The target is the copper resistance protein CopZ from Cyanobacteriota.

Target sequence: MTATTPLQLNVPDMACQGCADAIAQAVRRHDPDSQLEADLERKTVWLHTSASEAQVAEAIRNAGYSVA

Starting nanobody, numbered sequentially along the chain: QVQLQESGGGLVQPGGSLRLSCAASGFTFPPHSIGWFRQAPGKEREFVAASNRGRGTTNYADSVKGRFTISTDNAKNTVYLQMNSLNSGDTAVYYCAAEEMVLTSRGILIFRRYWGQGTQVTVSS

Here is the predicted structure of the unmutated complex.
Amino acid sequence: MTATTPLQLNVPDMACQGCADAIAQAVRRHDPDSQLEADLERKTVWLHTSASEAQVAEAIRNAGYSVA
Amino acid sequence: QVQLQESGGGLVQPGGSLRLSCAASGFTFPPHSIGWFRQAPGKEREFVAASNRGRGTTNYADSVKGRFTISTDNAKNTVYLQMNSLNSGDTAVYYCAAEEMVLTSRGILIFRRYWGQGTQVTVSS
């Protein structure tokens, strides 16, 4: 049983595909099995991950992005 | 059908070297990112190295910087990991991982990840 509710985070300064890629890689370095989707217009990411929301937010911030 | 096939693992003495290979097939386009993770017994899988085609960058875990080198042969759709100065802490199953970045018609970016089966690297005295 591995199903979890996806985390949803706002990343207001995620402006482009390169930004979303950097965010995905930052999360993947922490949780290599994570799955990520990003909406560049809404500045929203959805993550299926074993990491907590706090851990994910920290990874994104360490990559240089804001988490609202 | 996407497939990643690792090779090159084995038994090596401390201070020795190995070169791992990962052949990628079944991608419609070359993967956005390809690289290596490893998992030692009783530990979580950890990042080792990755090559990102879109950003033109390579990244390494701090524990392997200066000892491991990632390289790619795009003509063969193959990524390599040259591992030098191996020590017992490098003993693990090494997994090749690839990531596709797909843009949907509704403007959503989806990051799909694929894994190989793993190849064992053992460093023993």
């Amino acid at each position: 049983m591995t199903a979890t509710t996806p985390l949803q985070l706002n990343v207001p300064d995620m402006a482009c595909q390169g930004c979303a890629d950097a965010i995905a890689q930052a999360v993947r370095r922490h949780d290599p099995d994570s799955q990520l989707e990003a909406d560049l217009e809404r500045k929203t990411v959805w993550l299926h991950t074993s990491a907590s929301e706090a851990q994910v937010a920290e990874a994104i911030r360490n990559a240089g992005y804001s988490v609202a | 059908q996407v497939q990643l096939q690792e090779s090159g693992g084995g038994l090596v003495q401390p201070g020795g070297s190995l070169r791992l290979s990962c052949a990628a097939s079944g991608f419609t386009f070359p993967p956005h990112s390809i690289g290596w993770f490893r998992q030692a017994p009783g530990k979580e899988r950890e990042f080792v190295a990755a090559s990102n085609r879109g950003r033109g960058t390579t990244n390494y875990a701090d524990s392997v910087k200066g000892r491991f080198t990632i390289s790619t042969d795009n003509a063969k759709n193959t990524v390599y990991l040259q591992m030098n100065s191996l020590n017992s802490g490098d003993t693990a199953v090494y997994y090749c991982a690839a990531e596709e970045m797909v843009l949907t018609s509704r403007g959503i970016l989806i990051f799909r990840r694929y894994w190989g089966q793993g190849t064992q690297v053992t460093v023993s005295s």

All structures here are computational predictions, and all outcomes come from scoring their interfaces rather than from measurement.

## Glutamine at 99

What does glutamine in place of Glu99 do in the binder's CDR3? It performs about the same in silico, so the starting design remains the parent, the best so far and the basis for the next design.

Glu99 forms a salt bridge with target Arg28 but lies near the negative target Asp21. Neutral glutamine hydrogen-bonds to both and rests against Arg28. Losing an attraction and relieving a repulsion may roughly cancel.

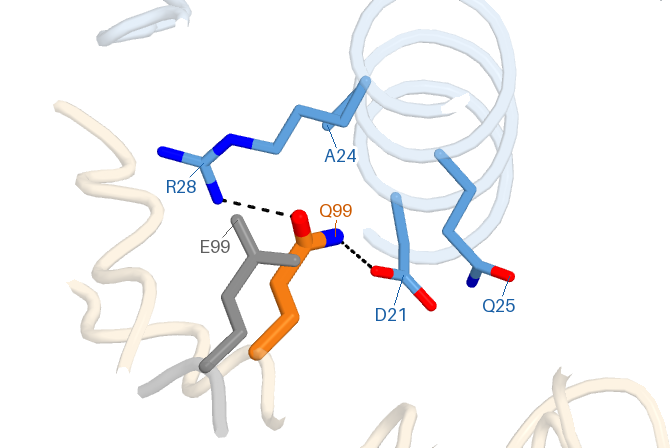
Glutamine (orange) in place of Glu99 (gray), with target Asp21, Gln25 and Arg28 in blue. Here and below, any dashes link polar atoms that lie close in one sampled model; only those that persist from model to model count as bonds in the text.

## Methionine at 109

How does methionine in place of Leu109, also in CDR3, fare? It gives a poorer predicted binder, and leucine stays.

Leu109 nestles against target Gln17 and Leu40 while its backbone hydrogen-bonds to that of target Ala38. The variant cannot be placed reliably, so its contacts are unknown. Both side chains are hydrophobic, which suggests that leucine's branched shape matters.

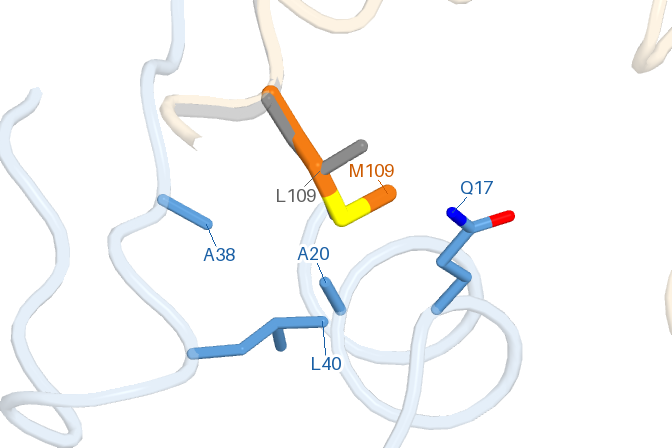
Methionine in place of Leu109, with target Gln17, Ala38 and Leu40.

## Positions 29, 52 and 99

What comes of serine in place of Phe29 in CDR1, aspartate in place of Asn52 in CDR2 and serine in place of Glu99? The design underperforms in silico and is dropped.

In the parent, Phe29 has no consistent target contact, Asn52 hydrogen-bonds to target Asp21, and Glu99 pairs with target Arg28. Disturbing those polar links may be costly, but the new binding geometry is uncertain and no replacement can be blamed alone.

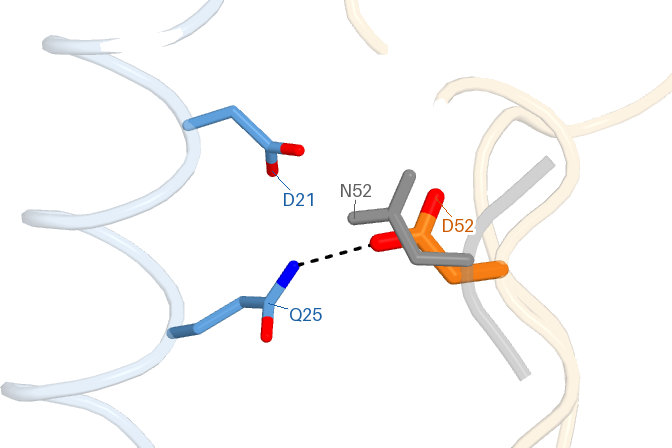
Aspartate in place of Asn52, with target Asp21 and Gln25.

## Positions 55, 109 and 111

And serine in place of Arg55 in CDR2, with histidine in place of Leu109 and aspartate in place of Phe111 in CDR3? This design is far inferior by the score, so the parent stands.

Arg55 only grazes the target, whereas Phe111 lies against target Ala20, Asp21, Ala24 and Leu36, between a helix and a strand. No dependable complex emerges. Making both 109 and 111 polar plausibly sacrifices hydrophobic contact and brings a negative charge toward Asp21.

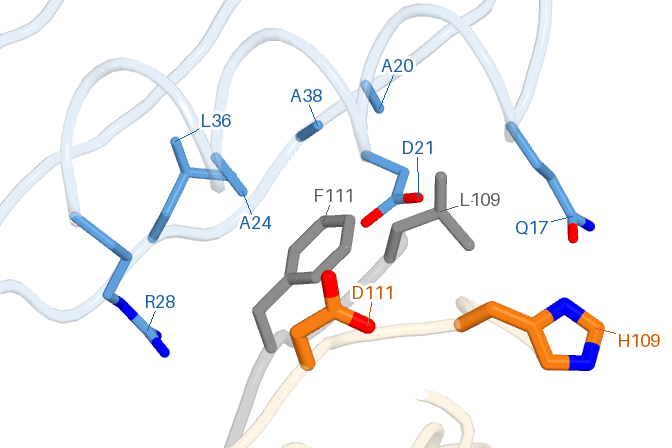
Aspartate in place of Phe111 and histidine in place of Leu109, overlaid on the parent's pose with target Gln17, Asp21 and Leu36.

## Positions 32, 52 and 99

What about asparagine in place of His32 in CDR1, aspartate in place of Asn52 and glutamine in place of Glu99? The combination outperforms the starting design in silico and becomes the parent.

Asn32 keeps histidine's contact and hydrogen bond with target Asp21. Position 52 trades its hydrogen bond to Asp21 for a salt bridge with target Arg29. Gln99 leans on target Arg28, giving up a salt bridge but removing a like charge near Asp21. The binder's negative charge may now be better placed, although the credit belongs to the set: glutamine alone makes little difference.

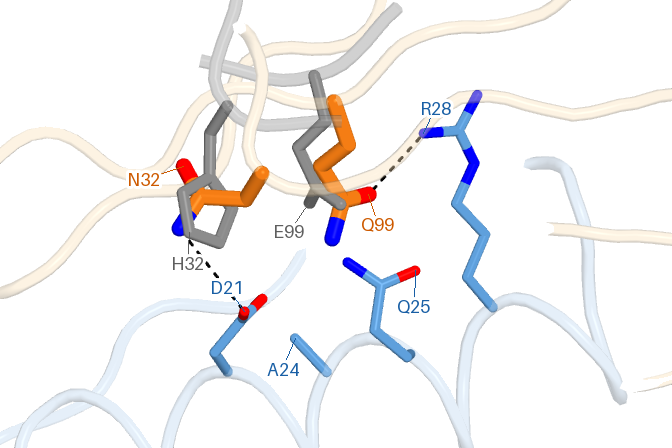
Glutamine in place of Glu99 and asparagine in place of His32, with target Asp21, Gln25 and Arg28.

## Tyrosine at 113

How does tyrosine in place of Arg113, in CDR3, compare? It is about level with the parent by the score and is not adopted.

Arg113 hydrogen-bonds to the backbone of target Pro32 and Ser34, but presses against the similarly charged target Arg28. Tyrosine keeps only the Arg28 contact, and binder Gln99 loses its own contact with that residue. Relief from repulsion perhaps offsets these losses.

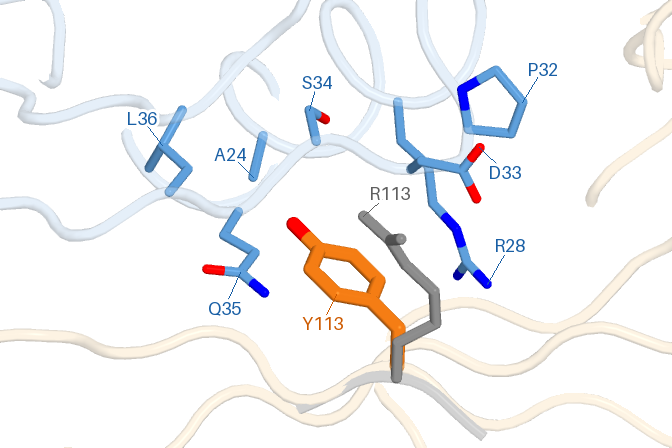
Tyrosine in place of Arg113, with target Arg28, Pro32 and Ser34.

## Tryptophan at 109

What follows from tryptophan in place of Leu109? It is expected to hurt binding greatly, and leucine is retained.

The prediction settles on no trustworthy arrangement. The space leucine occupies beside target Gln17 and Leu40 may not admit a bulky double ring without straining the backbone hydrogen bond to target Ala38.

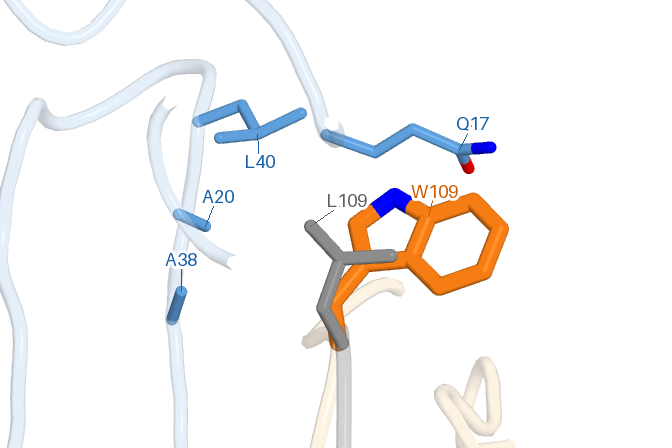
Tryptophan in place of Leu109, with target Gln17, Ala38 and Leu40.

## Leucine at 107

What is the effect of leucine in place of Gly107, in CDR3? The design is a poorer predicted binder and is set aside.

Gly107 merely brushes target Ala38, and the variant's placement is unresolved, so contacts do not explain the result. Glycine may allow a loop shape that leucine resists.

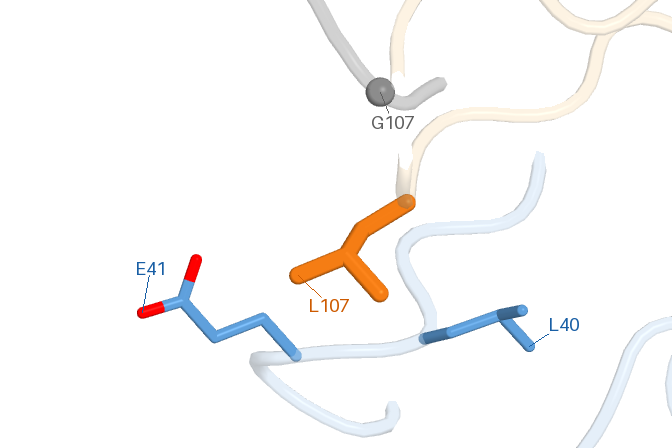
Leucine in place of Gly107, with target Leu40 and Glu41.

## Methionine at 111

How does the binder respond to methionine in place of Phe111? It underperforms in silico, so phenylalanine remains.

Methionine touches target Gln35 and Leu36 and makes a backbone hydrogen bond with the latter, but gives up the ring's contacts with target Ala20, Asp21 and Ala24. Binder Gln99 and Arg113 also lose touch with target Arg28. A new backbone hydrogen bond from binder Tyr60 to target Arg29 apparently cannot make up for these losses along the helix.

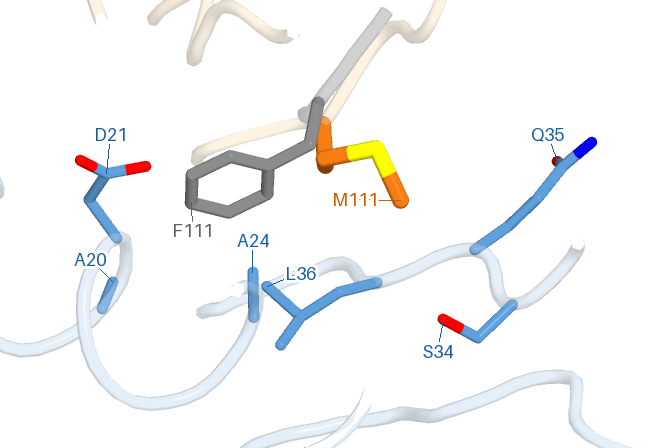
Methionine in place of Phe111, with target Ala20, Ala24, Gln35 and Leu36.

## Serine at 99

Where does serine in place of Gln99 rank? It is inferior by the score, and the parent is unchanged.

Glutamine lies against target Arg28, while the shorter serine hydrogen-bonds to target Gln25 and Arg28. These contacts do not readily explain the decline, and they show that added hydrogen bonds need not improve a prediction.

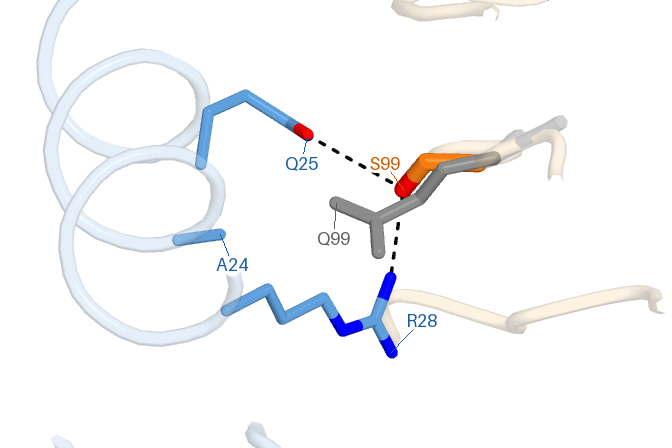
Serine in place of Gln99, with target Ala24, Gln25 and Arg28.

## Positions 52, 97 and 111

What happens with serine in place of Asp52, tryptophan in place of Ala97 in CDR3 and lysine in place of Phe111? The result is a far poorer predicted binder, and none is kept.

The variant has no credible docking. Serine cannot preserve the salt bridge to target Arg29, tryptophan adds bulk where alanine just reaches target Arg28, and lysine brings charge to the largely nonpolar patch around target Ala24 and Leu36. Any of these could contribute.

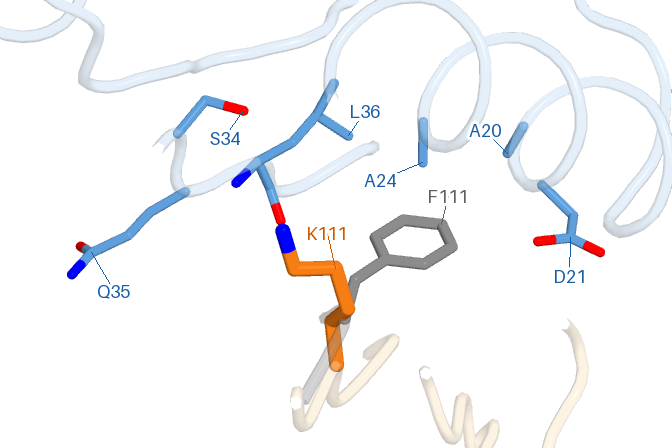
Lysine in place of Phe111, overlaid on the parent's pose with target Ala20, Asp21, Ala24 and Leu36.

## Serine at 109

What does serine in place of Leu109 bring? The design underperforms by a wide margin in silico and is discarded.

Its contacts cannot be assigned with confidence, but a small polar side chain probably leaves target Gln17 and Leu40 poorly covered. Together with methionine and tryptophan, it suggests a site sensitive to size and shape as well as hydrophobicity.

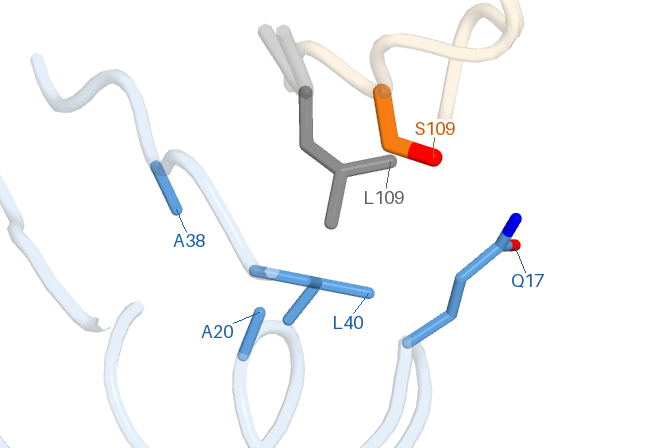
Serine in place of Leu109, overlaid on the parent's pose with target Gln17, Ala38 and Leu40.

## Positions 107, 109 and 110

How do leucine in place of Gly107, serine in place of Leu109 and leucine in place of Ile110 act together? They are expected to hurt severely, so the parent holds.

This stretch of CDR3 follows the target strand in the parent, with Ile110 against target Glu37. The variant's fit is undetermined. The first two replacements are each unfavorable alone, so the result says little about position 110.

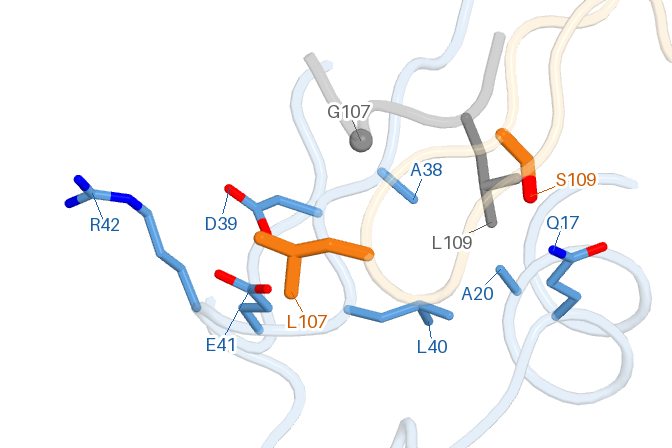
Serine in place of Leu109 and leucine in place of Gly107, overlaid on the parent's pose with target Gln17, Ala38 and Leu40.

## Aspartate at 113

What does a charge reversal, aspartate in place of Arg113, produce? It yields a better predicted binder, which becomes the parent.

Aspartate forgoes arginine's hydrogen bonds to the backbone of target Pro32 and Ser34, but stays against target Arg28 and forms a salt bridge with it. Since neutral tyrosine only breaks even, the gain likely comes from turning repulsion into attraction.

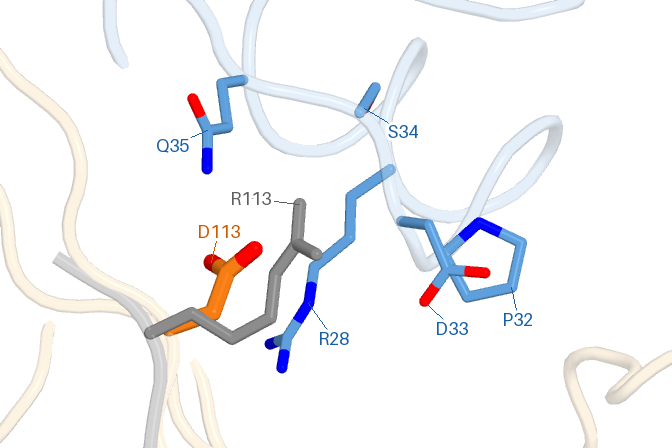
Aspartate in place of Arg113, with target Arg28, Pro32 and Ser34.

## Glutamine at 97

How does glutamine in place of Ala97 turn out? By the score it is inferior, and alanine stays.

Either side chain only skims target Arg28. With glutamine, however, that arginine loses its hydrogen bond to the backbone of binder Ala98 and its contact with binder Gln99. The longer side chain seems to unsettle its neighbors without adding anything.

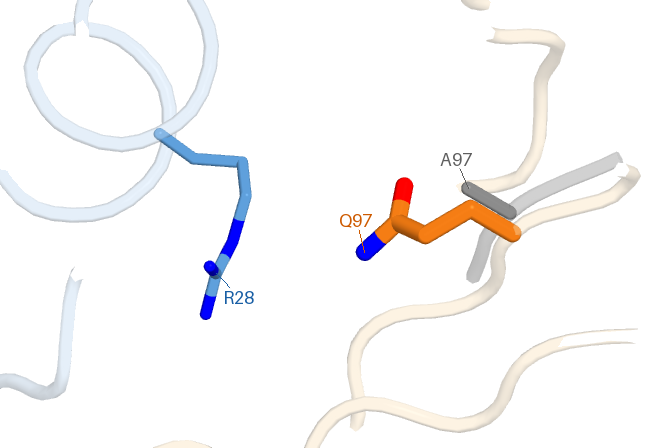
Glutamine in place of Ala97, with target Arg28.

## Positions 52, 109 and 111

What of tyrosine in place of Asp52, tyrosine in place of Leu109 and valine in place of Phe111? In silico the design underperforms heavily, and it goes no further.

In this parent, Asp52 touches and hydrogen-bonds to target Gln25, close to the like charge of target Asp21. The variant's orientation is unclear. Tyrosine may be too bulky at 109 and valine too short to reach from target Ala20 to Leu36, but the three effects cannot be separated.

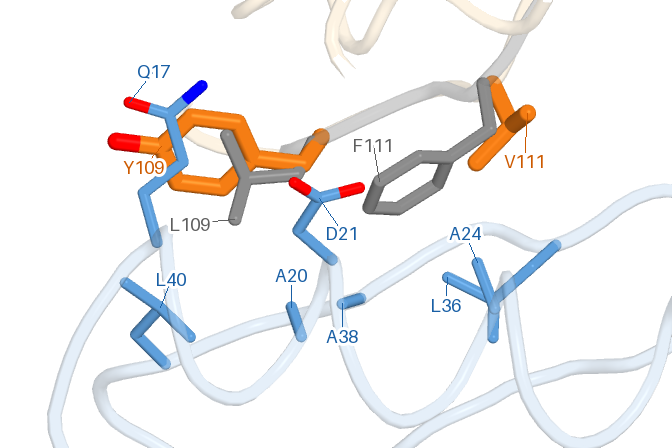
Tyrosine in place of Leu109 and valine in place of Phe111, with target Gln17, Ala20, Leu36 and Leu40.

## Positions 59, 111 and 113

How do lysine in place of Asn59 in CDR2, tyrosine in place of Phe111 and leucine in place of Asp113 fare? They make a poorer predicted binder and are not carried forward.

Tyrosine preserves the ring's contacts and adds hydrogen bonds to target Asp21 and Leu36. However, lysine puts a positive charge beside target Arg29, where asparagine rests in the parent. Leucine touches target Arg28 without a salt bridge. Binder Ala98 also loses its bond to Arg28, and binder Met101 its contact with Asp21. Poorer charge matching may outweigh whatever tyrosine offers.

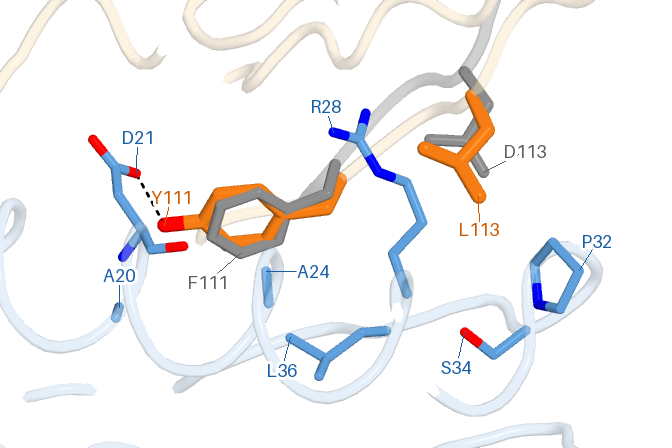
Tyrosine in place of Phe111 and leucine in place of Asp113, with target Asp21, Arg28 and Leu36.

## Serine at 99 with Asp113

What does serine in place of Gln99 do in the current parent? It is superior by the score and is kept.

Serine exchanges glutamine's contact with target Arg28 for a hydrogen bond to target Gln25. Binder Ile108 gains contact with target Glu37, while binder Asn32 no longer rests on target Asp21. The same replacement underperforms in the earlier parent, which differs only at 113. Perhaps once Asp113 holds Arg28, position 99 is free to favor Gln25.

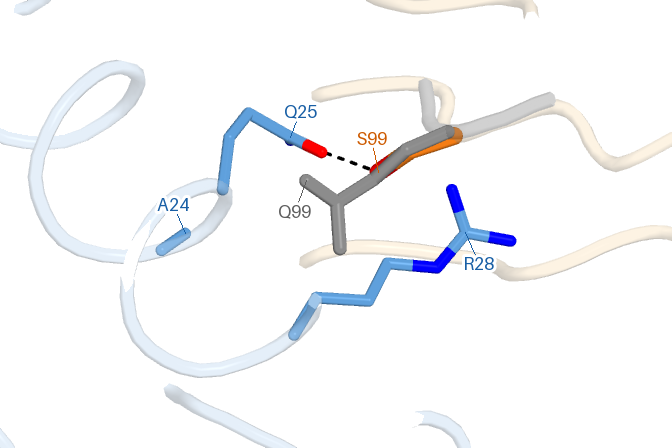
Serine in place of Gln99, with target Ala24, Gln25 and Arg28.

## What CopZ wants from a binder

That design is the best overall and a far better predicted binder than the start, with a moderately confident modelled interface. It carries asparagine in place of His32, aspartate in place of Asn52, serine in place of Glu99 and aspartate in place of Arg113.

Final sequence: QVQLQESGGGLVQPGGSLRLSCAASGFTFPPNSIGWFRQAPGKEREFVAASDRGRGTTNYADSVKGRFTISTDNAKNTVYLQMNSLNSGDTAVYYCAASEMVLTSRGILIFRDYWGQGTQVTVSS

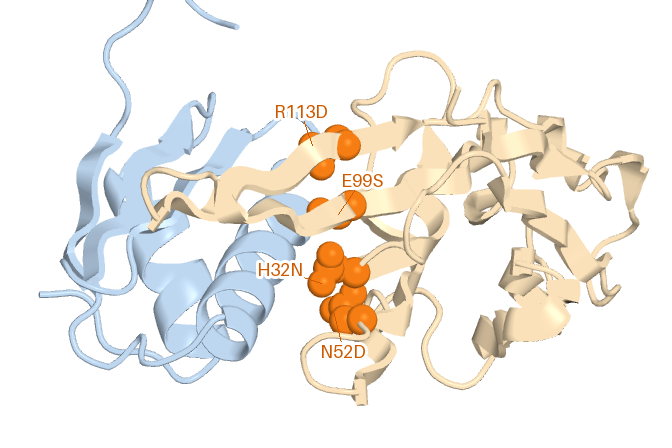
The final complex, with the target pale blue, the binder pale orange and side chains that differ from the start as orange spheres.

The predictions favor a hydrophobic CDR3 running along the target strand. Binder Leu109 fits against target Gln17, Ala38 and Leu40, while the ring of binder Phe111 spans from target Ala20 and Ala24 to Leu36. Binder Ile108 and Ile110 flank the leucine. In the framework, Phe37, Arg45, Phe47 and Trp115 cover the region of target Arg29, Pro32 and Asp33, though their importance is untested.

Around this core, the predictions favor complementing the target's arginines. Aspartate at binder 113 pairs with target Arg28, and aspartate at 52, supported only as part of a combination, can reach target Arg29. With Asp113 present, a small hydrogen-bonding serine at 99 suits target Gln25.

They disfavor replacing binder Leu109 with something bulkier, more flexible or small and polar, removing the ring at 111, and enlarging Gly107 or Ala97. Positive charge beside the target's arginines also looks best avoided.